# Designing a minibinder for a WXG100 family protein

The target is a WXG100 family type VII secretion target from Bacillaceae.

Target sequence: MSSYIKVNYNELEKTAATIETYLDKQKNYMTKATNEVTTLKAFWSGKDYDNFLTQWNTLDDNDSTTKAFTKYLESYAEVLKKAAKEYKKAQEKAIRRANSL

Starting binder: MAPELAEIISRIANYVIDVLKLYEELVELIVEVDFDDDPELRRLEEQPPEKIAKLLRKFWDLFGRIVLRDLVREALEIIRS

Every structure and every effect on binding described here is computed rather than measured.

## Helix 3 and the binder's N-terminal stretch

What happens when binder leucine 68, which has no steady contact with the target, is swapped to lysine? The change is predicted to be tolerated, with binding about level. Lys68 makes no lasting contact either, which probably explains the indifference. The starting binder remains the working design.

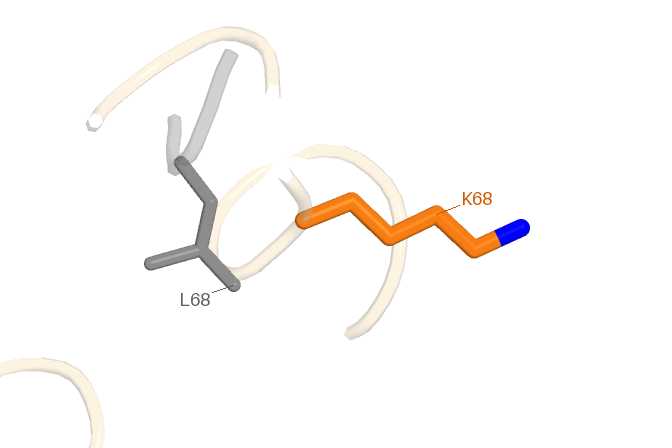
Leucine 68 to lysine, with the old side chain gray and the new one orange; target residues, blue in close-ups, are too distant to appear here. The close-ups each come from a single predicted structure, whose polar contacts are dashed; the text counts only contacts that most of the models share.

How do isoleucine 8 to leucine, phenylalanine 35 to glycine and proline 48 to tryptophan fare together? Ile8 lies against target Glu36, Leu40 and Phe43, Phe35 against Leu12 and Leu80, and Pro48 against Tyr72. Computed binding goes down, and the swaps are dropped. Leu8 keeps its partners, Gly35 has none, and Trp48 reaches target Thr65, Thr66 and Phe69. The binder shifts, perhaps to accommodate the tryptophan.

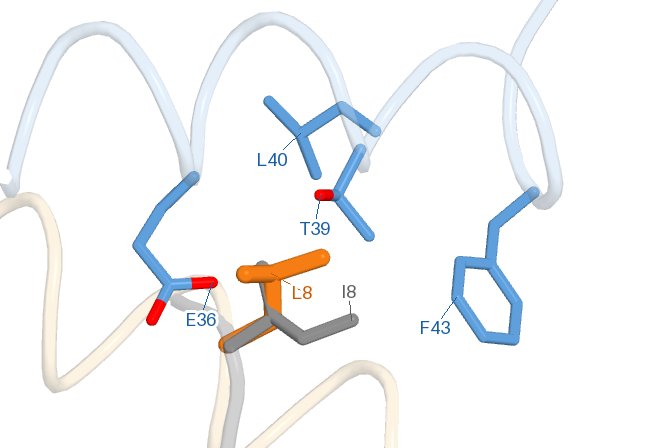
Isoleucine 8 to leucine, beside target Glu36, Thr39, Leu40 and Phe43.

What about phenylalanine 59 to isoleucine, in helix 3, where the ring touches target Met30 and Leu59? Predicted affinity rises, making this the working design. Ile59 meets target Thr65, Thr66 and Phe69 instead, and binder Val27 also reaches Phe69. The smaller, branched side chain may let the helices settle better against this patch.

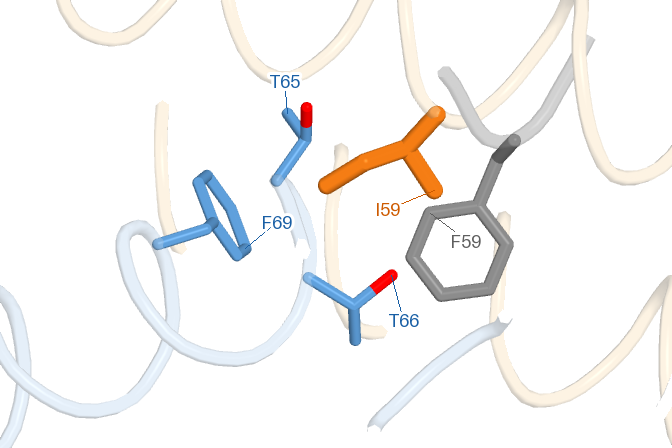
Phenylalanine 59 to isoleucine, with the old binder laid onto the new pose, near target Thr65, Thr66 and Phe69.

What follows from isoleucine 8 to serine, aspartate 18 to glutamate and phenylalanine 35 to tyrosine? Ile8 touches target Glu36, Leu40 and Phe43, Asp18 touches Tyr29, and Phe35 by now has no steady partner. The modelled interaction gets stronger, and all three are carried forward. Ser8 hydrogen-bonds to target Glu36 and Tyr35 to Tyr76, while Glu18 stays on Tyr29. The new hydroxyls plausibly help, though neither is tested alone.

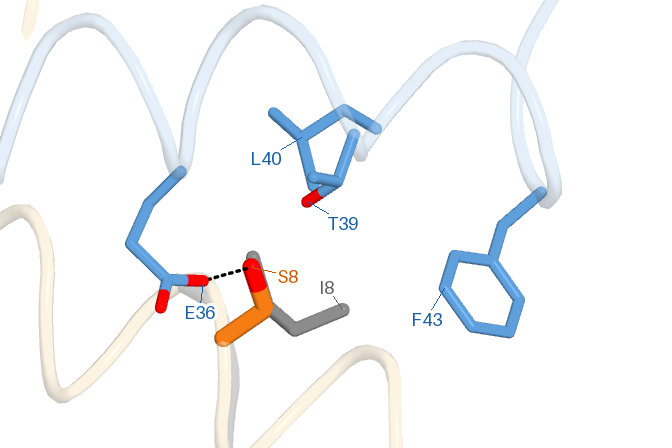
Isoleucine 8 to serine, near target Glu36, Thr39, Leu40 and Phe43.

## Around target Leu73 and Tyr76

What do leucine 29 to histidine, isoleucine 30 to arginine and lysine 58 to serine do? Leu29 rests on target Thr18 and Tyr22, Ile30 meets Leu73 and Tyr76, with a backbone hydrogen bond to the latter, and Lys58 grazes Thr65. Predicted affinity falls sharply. His29 keeps only Thr18, Arg30 just brushes Tyr76, and Ser58 loses contact. Polar side chains probably suit this largely hydrophobic surface poorly.

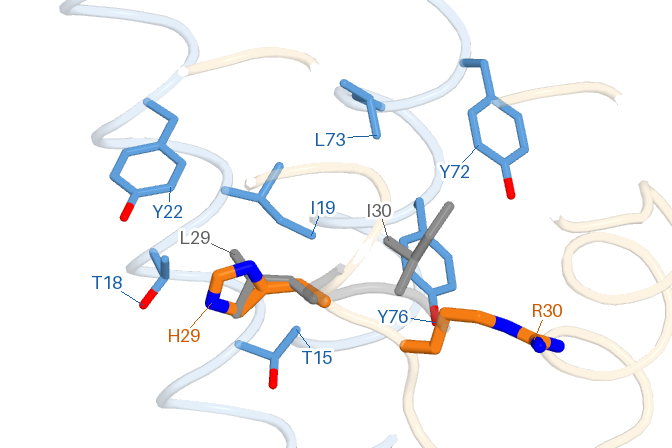
Leucine 29 to histidine and isoleucine 30 to arginine, among target Thr18, Tyr22, Leu73, Tyr76 and their neighbours.

And isoleucine 30 to leucine, with leucine 44 to lysine and isoleucine 66 to methionine? Ile30 contacts target Leu73 and Tyr76, Leu44 touches Tyr76 and Val79, and Ile66 spans Phe52, Gln55, Trp56 and Leu59. The combination is predicted to be very damaging. Leu30 loses the backbone hydrogen bond, Lys44 disengages, and Met66 retains only Gln55. Lost hydrophobic packing is a likely cause.

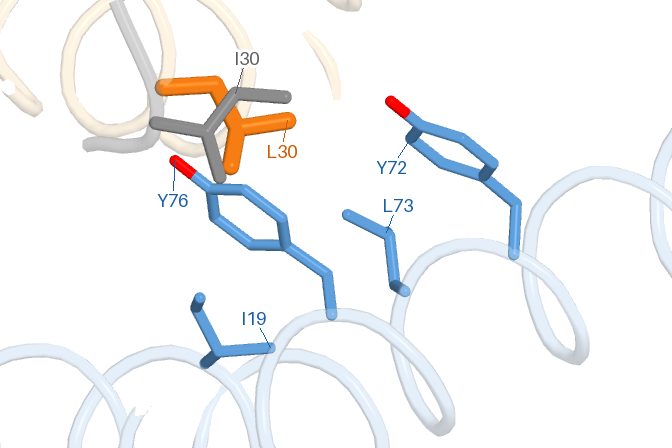
Isoleucine 30 to leucine, near target Ile19, Tyr72, Leu73 and Tyr76.

How does a design with leucine 26 to threonine, proline 49 to alanine and isoleucine 78 to leucine compare? Leu26 touches target Ile19, Tyr22 and Leu73, Pro49 has no partner, and Ile78 meets Trp44. Computed binding goes up, and this becomes the working design. Thr26 keeps Ile19 and Leu73, Ala49 stays clear, and Leu78 holds Trp44. In helix 2, Glu40 gains target Tyr87 and Leu41 gains Val79 and Leu80, so the benefit may come from reseating that helix.

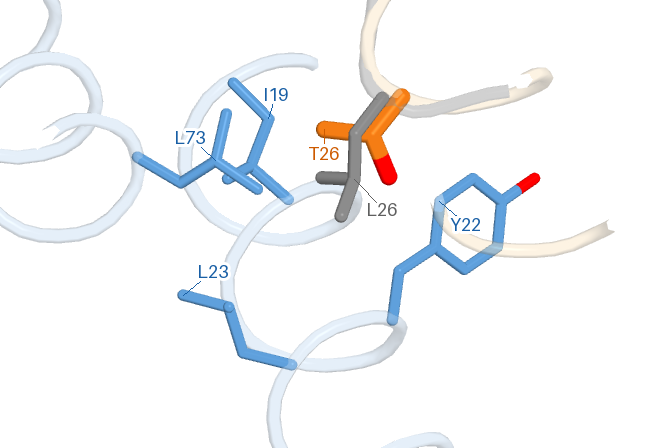
Leucine 26 to threonine, beside target Ile19, Tyr22, Leu23 and Leu73.

## Helix 1 against target Tyr22 to Tyr29

What comes of leucine 22 to isoleucine, glutamate 45 to threonine and leucine 55 to lysine? Leu22 nestles among target Tyr22, Lys25, Gln26 and Tyr29, Glu45 hydrogen-bonds to Tyr72 and touches Tyr76, and Leu55 covers Ala68 and Phe69. The modelled interaction gets much weaker. Ile22 keeps the same neighbours, but Thr45 loses Tyr72 and Lys55 only skims Thr65 and Phe69, making those two the likelier causes.

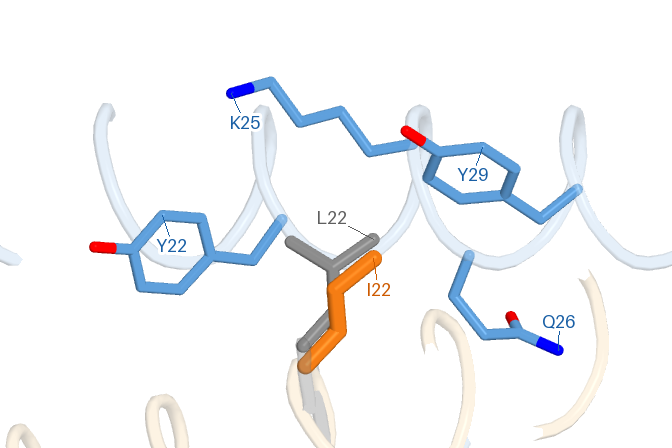
Leucine 22 to isoleucine, among target Tyr22, Lys25, Gln26 and Tyr29.

What if three swaps add rings: serine 8, isoleucine 9 and leucine 22, each to phenylalanine? Ser8 hydrogen-bonds to target Glu36, Ile9 grazes Leu40, and Leu22 sits between Tyr22 and Tyr29. Predicted affinity falls steeply. The binder cannot be placed reliably, so crowding by the rings is only a guess.

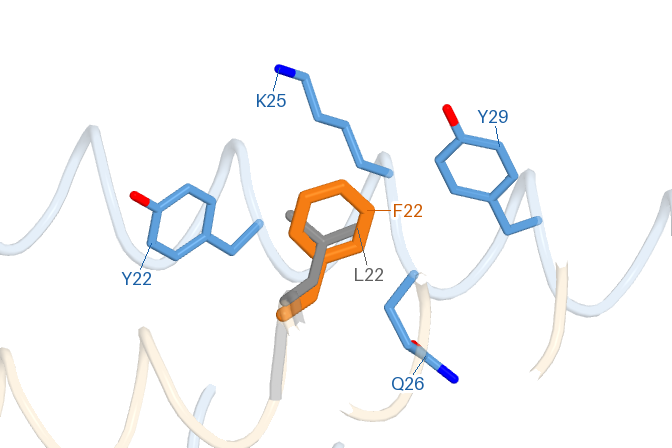
Leucine 22 to phenylalanine, with target Tyr22, Lys25, Gln26 and Tyr29.

Does leucine 22 to phenylalanine behave differently alongside methionine 1 to arginine and leucine 44 to phenylalanine? Leu22 has the same surroundings, Met1 brushes target Phe43, and Leu44 now contacts Val79, Lys82 and Ala83. Computed binding again goes far down. Phe22 keeps leucine's partners, Arg1 hydrogen-bonds to the backbone of target Ala42, and Phe44 moves toward Tyr72 and Tyr76. Binder Glu40 loses target Tyr87, suggesting that helix 2 is displaced.

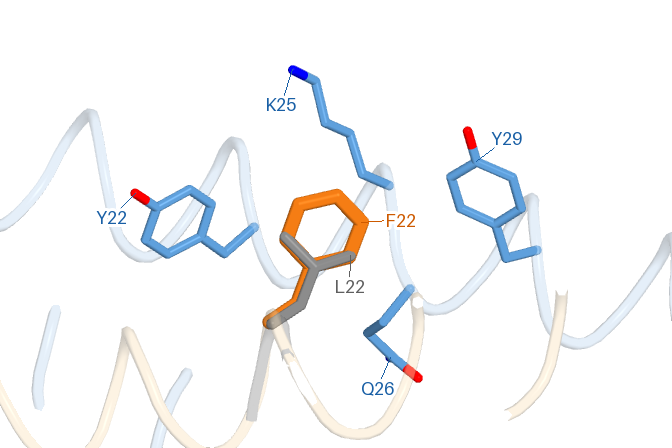
Leucine 22 to phenylalanine in this design, beside target Tyr22, Lys25, Gln26 and Tyr29.

## Near target Glu36, Leu40 and Phe43

Does leucine 5 to alanine matter, given that Leu5 only lightly touches target Leu40 and Phe43? The swap is predicted to be damaging. Ala5 still meets Phe43, so the local contacts don't explain the result, although distant helix 2 loses some of its own.

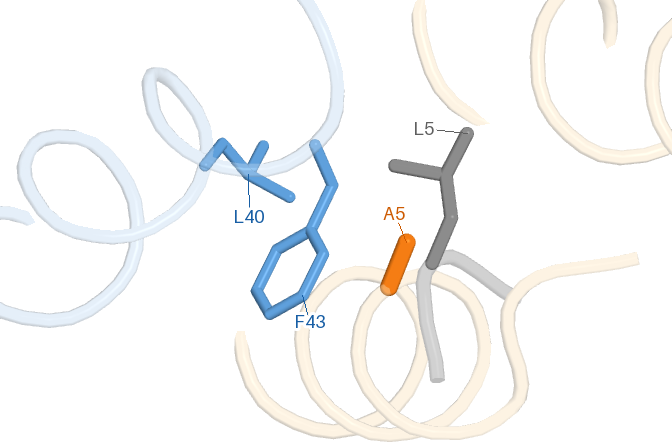
Leucine 5 to alanine, near target Leu40 and Phe43.

What is the effect of serine 8 to alanine, tyrosine 23 to phenylalanine and leucine 78 to alanine? Ser8 and Tyr23 hydrogen-bond to target Glu36 and Gln26 respectively, and Leu78 leans on Trp44. The modelled interaction weakens greatly. Both hydrogen bonds vanish with the hydroxyls, although Phe23 still sits against Gln26, Thr66 and Phe69, and Ala78 falls short of Trp44. Any of these losses could contribute.

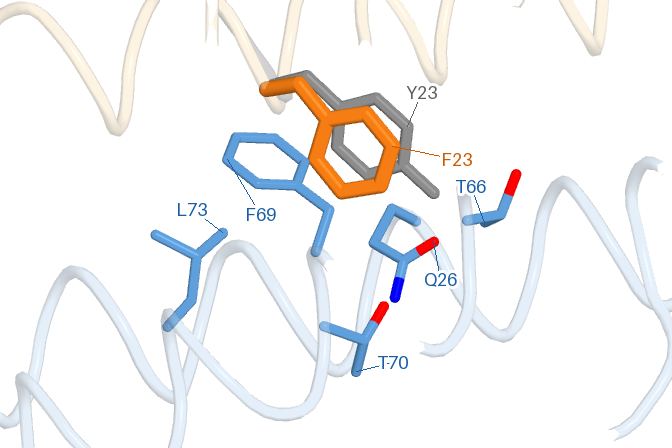
Tyrosine 23 to phenylalanine, among target Gln26, Thr66, Phe69, Thr70 and Leu73.

How about serine 8 to proline, glutamate 40 to aspartate and leucine 56 to glutamine? Ser8 bonds to target Glu36, Glu40 lies along Ala83, Tyr87 and the like-charged Glu86, and Leu56 touches Phe69. Predicted affinity drops a long way. The binder shifts, with Pro8 on target Leu40, Asp40 out of contact and Gln56 hydrogen-bonded to Tyr76. Proline may also distort helix 1.

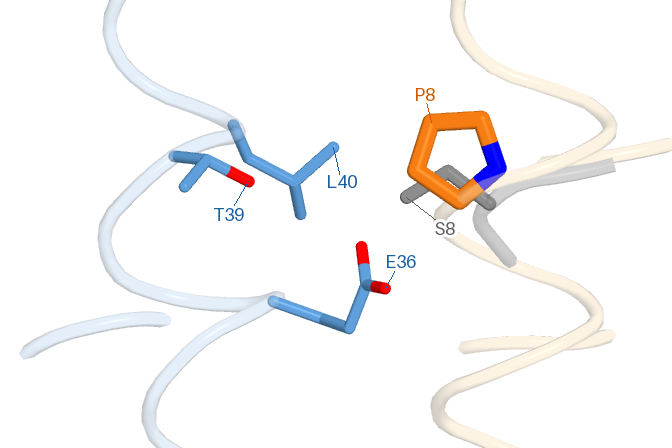
Serine 8 to proline, near target Glu36, Thr39 and Leu40.

## The hydrophobic face from target Met30 to Tyr76

What does valine 19 to methionine do on its own, where the valine fits against target Gln26, Tyr29 and Met30? Computed binding goes down markedly. Met19 retains only Met30, and helix 2 loses contacts too. The site seems to favor a short, branched side chain over a long, flexible one.

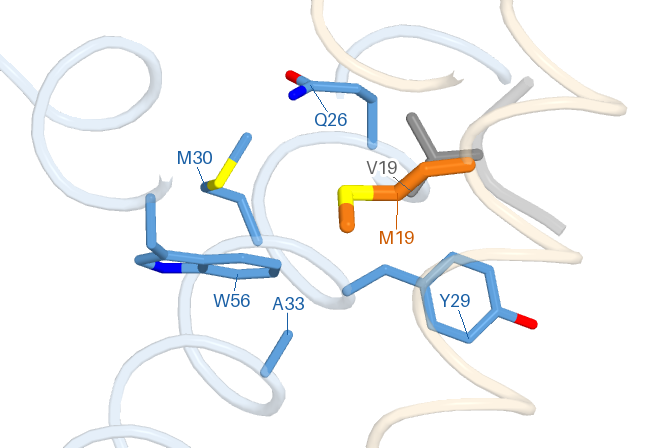
Valine 19 to methionine, among target Gln26, Tyr29, Met30, Ala33 and Trp56.

Where do glutamate 25 to methionine, lysine 51 to glutamate and phenylalanine 63 to glutamine lead? Glu25 touches target Tyr22, Lys51 lies on Tyr72, and Phe63 covers Met30 and Leu59. The set is predicted to be highly damaging. Met25 keeps Tyr22, but Glu51 leaves Tyr72 and Gln63 makes only glancing contacts. Uncovering Met30 and Leu59 probably accounts for part of the cost.

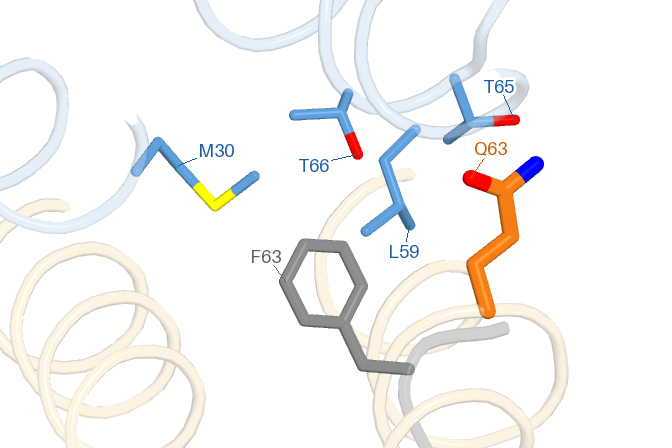
Phenylalanine 63 to glutamine, near target Met30, Leu59, Thr65 and Thr66.

What about arginine 11 to leucine, isoleucine 12 to valine and leucine 41 to isoleucine? Arg11 forms a salt bridge with target Glu36, Ile12 contacts Glu36, Val37, Leu40 and Trp56, and Leu41 meets Val79, Leu80 and Ala83. The modelled interaction gets far weaker. Leu11 touches Glu36 but cannot pair with its charge, Val12 loses Leu40, and Ile41 loses Val79. These losses may add up.

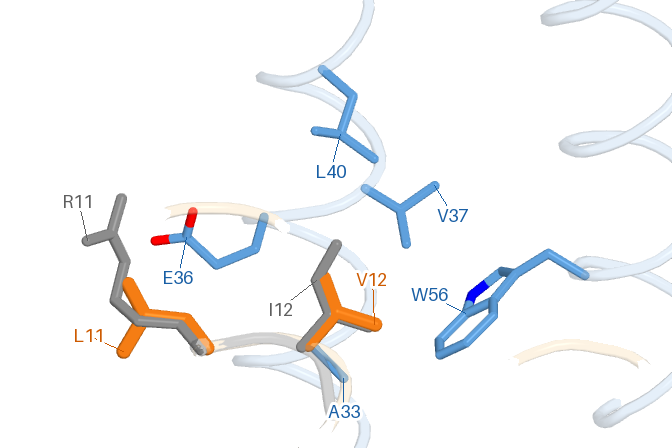
Isoleucine 12 to valine and arginine 11 to leucine, near target Ala33, Glu36, Val37, Leu40 and Trp56.

How does isoleucine 30 to phenylalanine fare alone, with Ile30 now resting on target Tyr76? Predicted affinity falls heavily. Phe30 reaches Tyr72 as well, but the binder moves and its Asp38 loses a hydrogen bond to target Tyr87. The ring appears too bulky to fit without disturbing the wider interface.

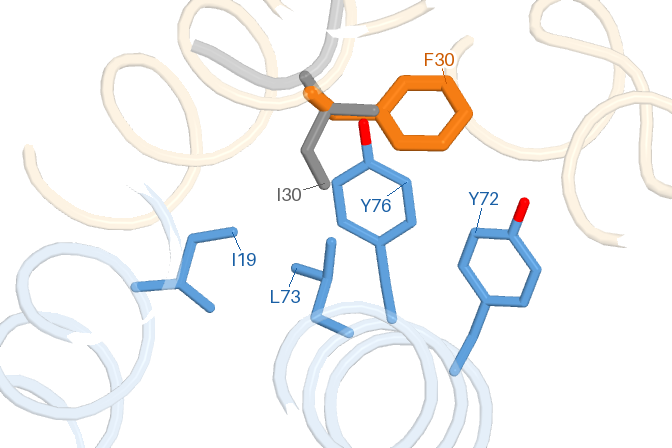
Isoleucine 30 to phenylalanine, beside target Ile19, Tyr72, Leu73 and Tyr76.

## What this target wants

The best design overall is the working design, which carries Ser8, Glu18, Thr26, Tyr35, Ala49, Ile59 and Leu78. Its predicted binding is far stronger than the starting binder's, and its interface is modelled with confidence.

Final binder: MAPELAESISRIANYVIEVLKLYEETVELIVEVDYDDDPELRRLEEQPAEKIAKLLRKIWDLFGRIVLRDLVREALELIRS

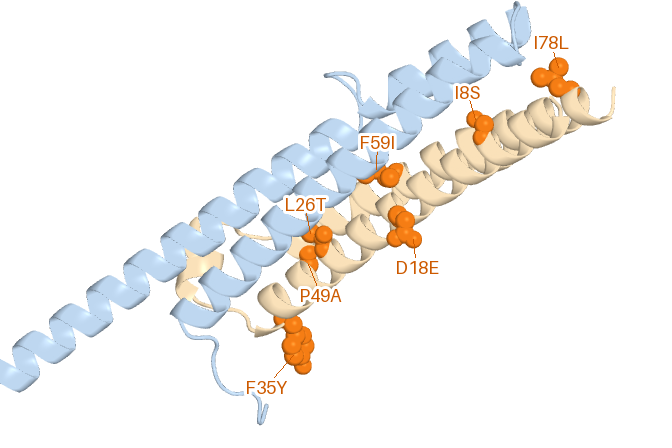
The final complex, with the target pale blue, the binder pale orange and side chains that differ from the start as orange spheres.

The predictions favor closely fitted hydrophobic side chains. Single swaps give the clearest evidence: binder Val19 against target Gln26, Tyr29 and Met30, Ile30 against Tyr76, and Ile59 against Thr65, Thr66 and Phe69. Each does better than a longer or bulkier alternative. Leucine also beats alanine at position 5.

Combined swaps suggest, less firmly, keeping binder Ile12 near target Trp56, Leu41 and Leu44 near Val79 and Ala83, Leu55 on Phe69, Phe63 over Met30 and Leu59, and Leu78 on Trp44. They also favor polar groups with specific partners: binder Ser8 and Arg11 for target Glu36, Tyr23 for Gln26, and Glu45 for Tyr72.

Designs predicted to bind worse tend to put charged or strongly polar residues on the hydrophobic patches, remove those polar pairings, or add rings or proline to helix 1. An extra local contact seems a poor trade if it loosens helix 2 from the target's stretch between Val79 and Tyr87.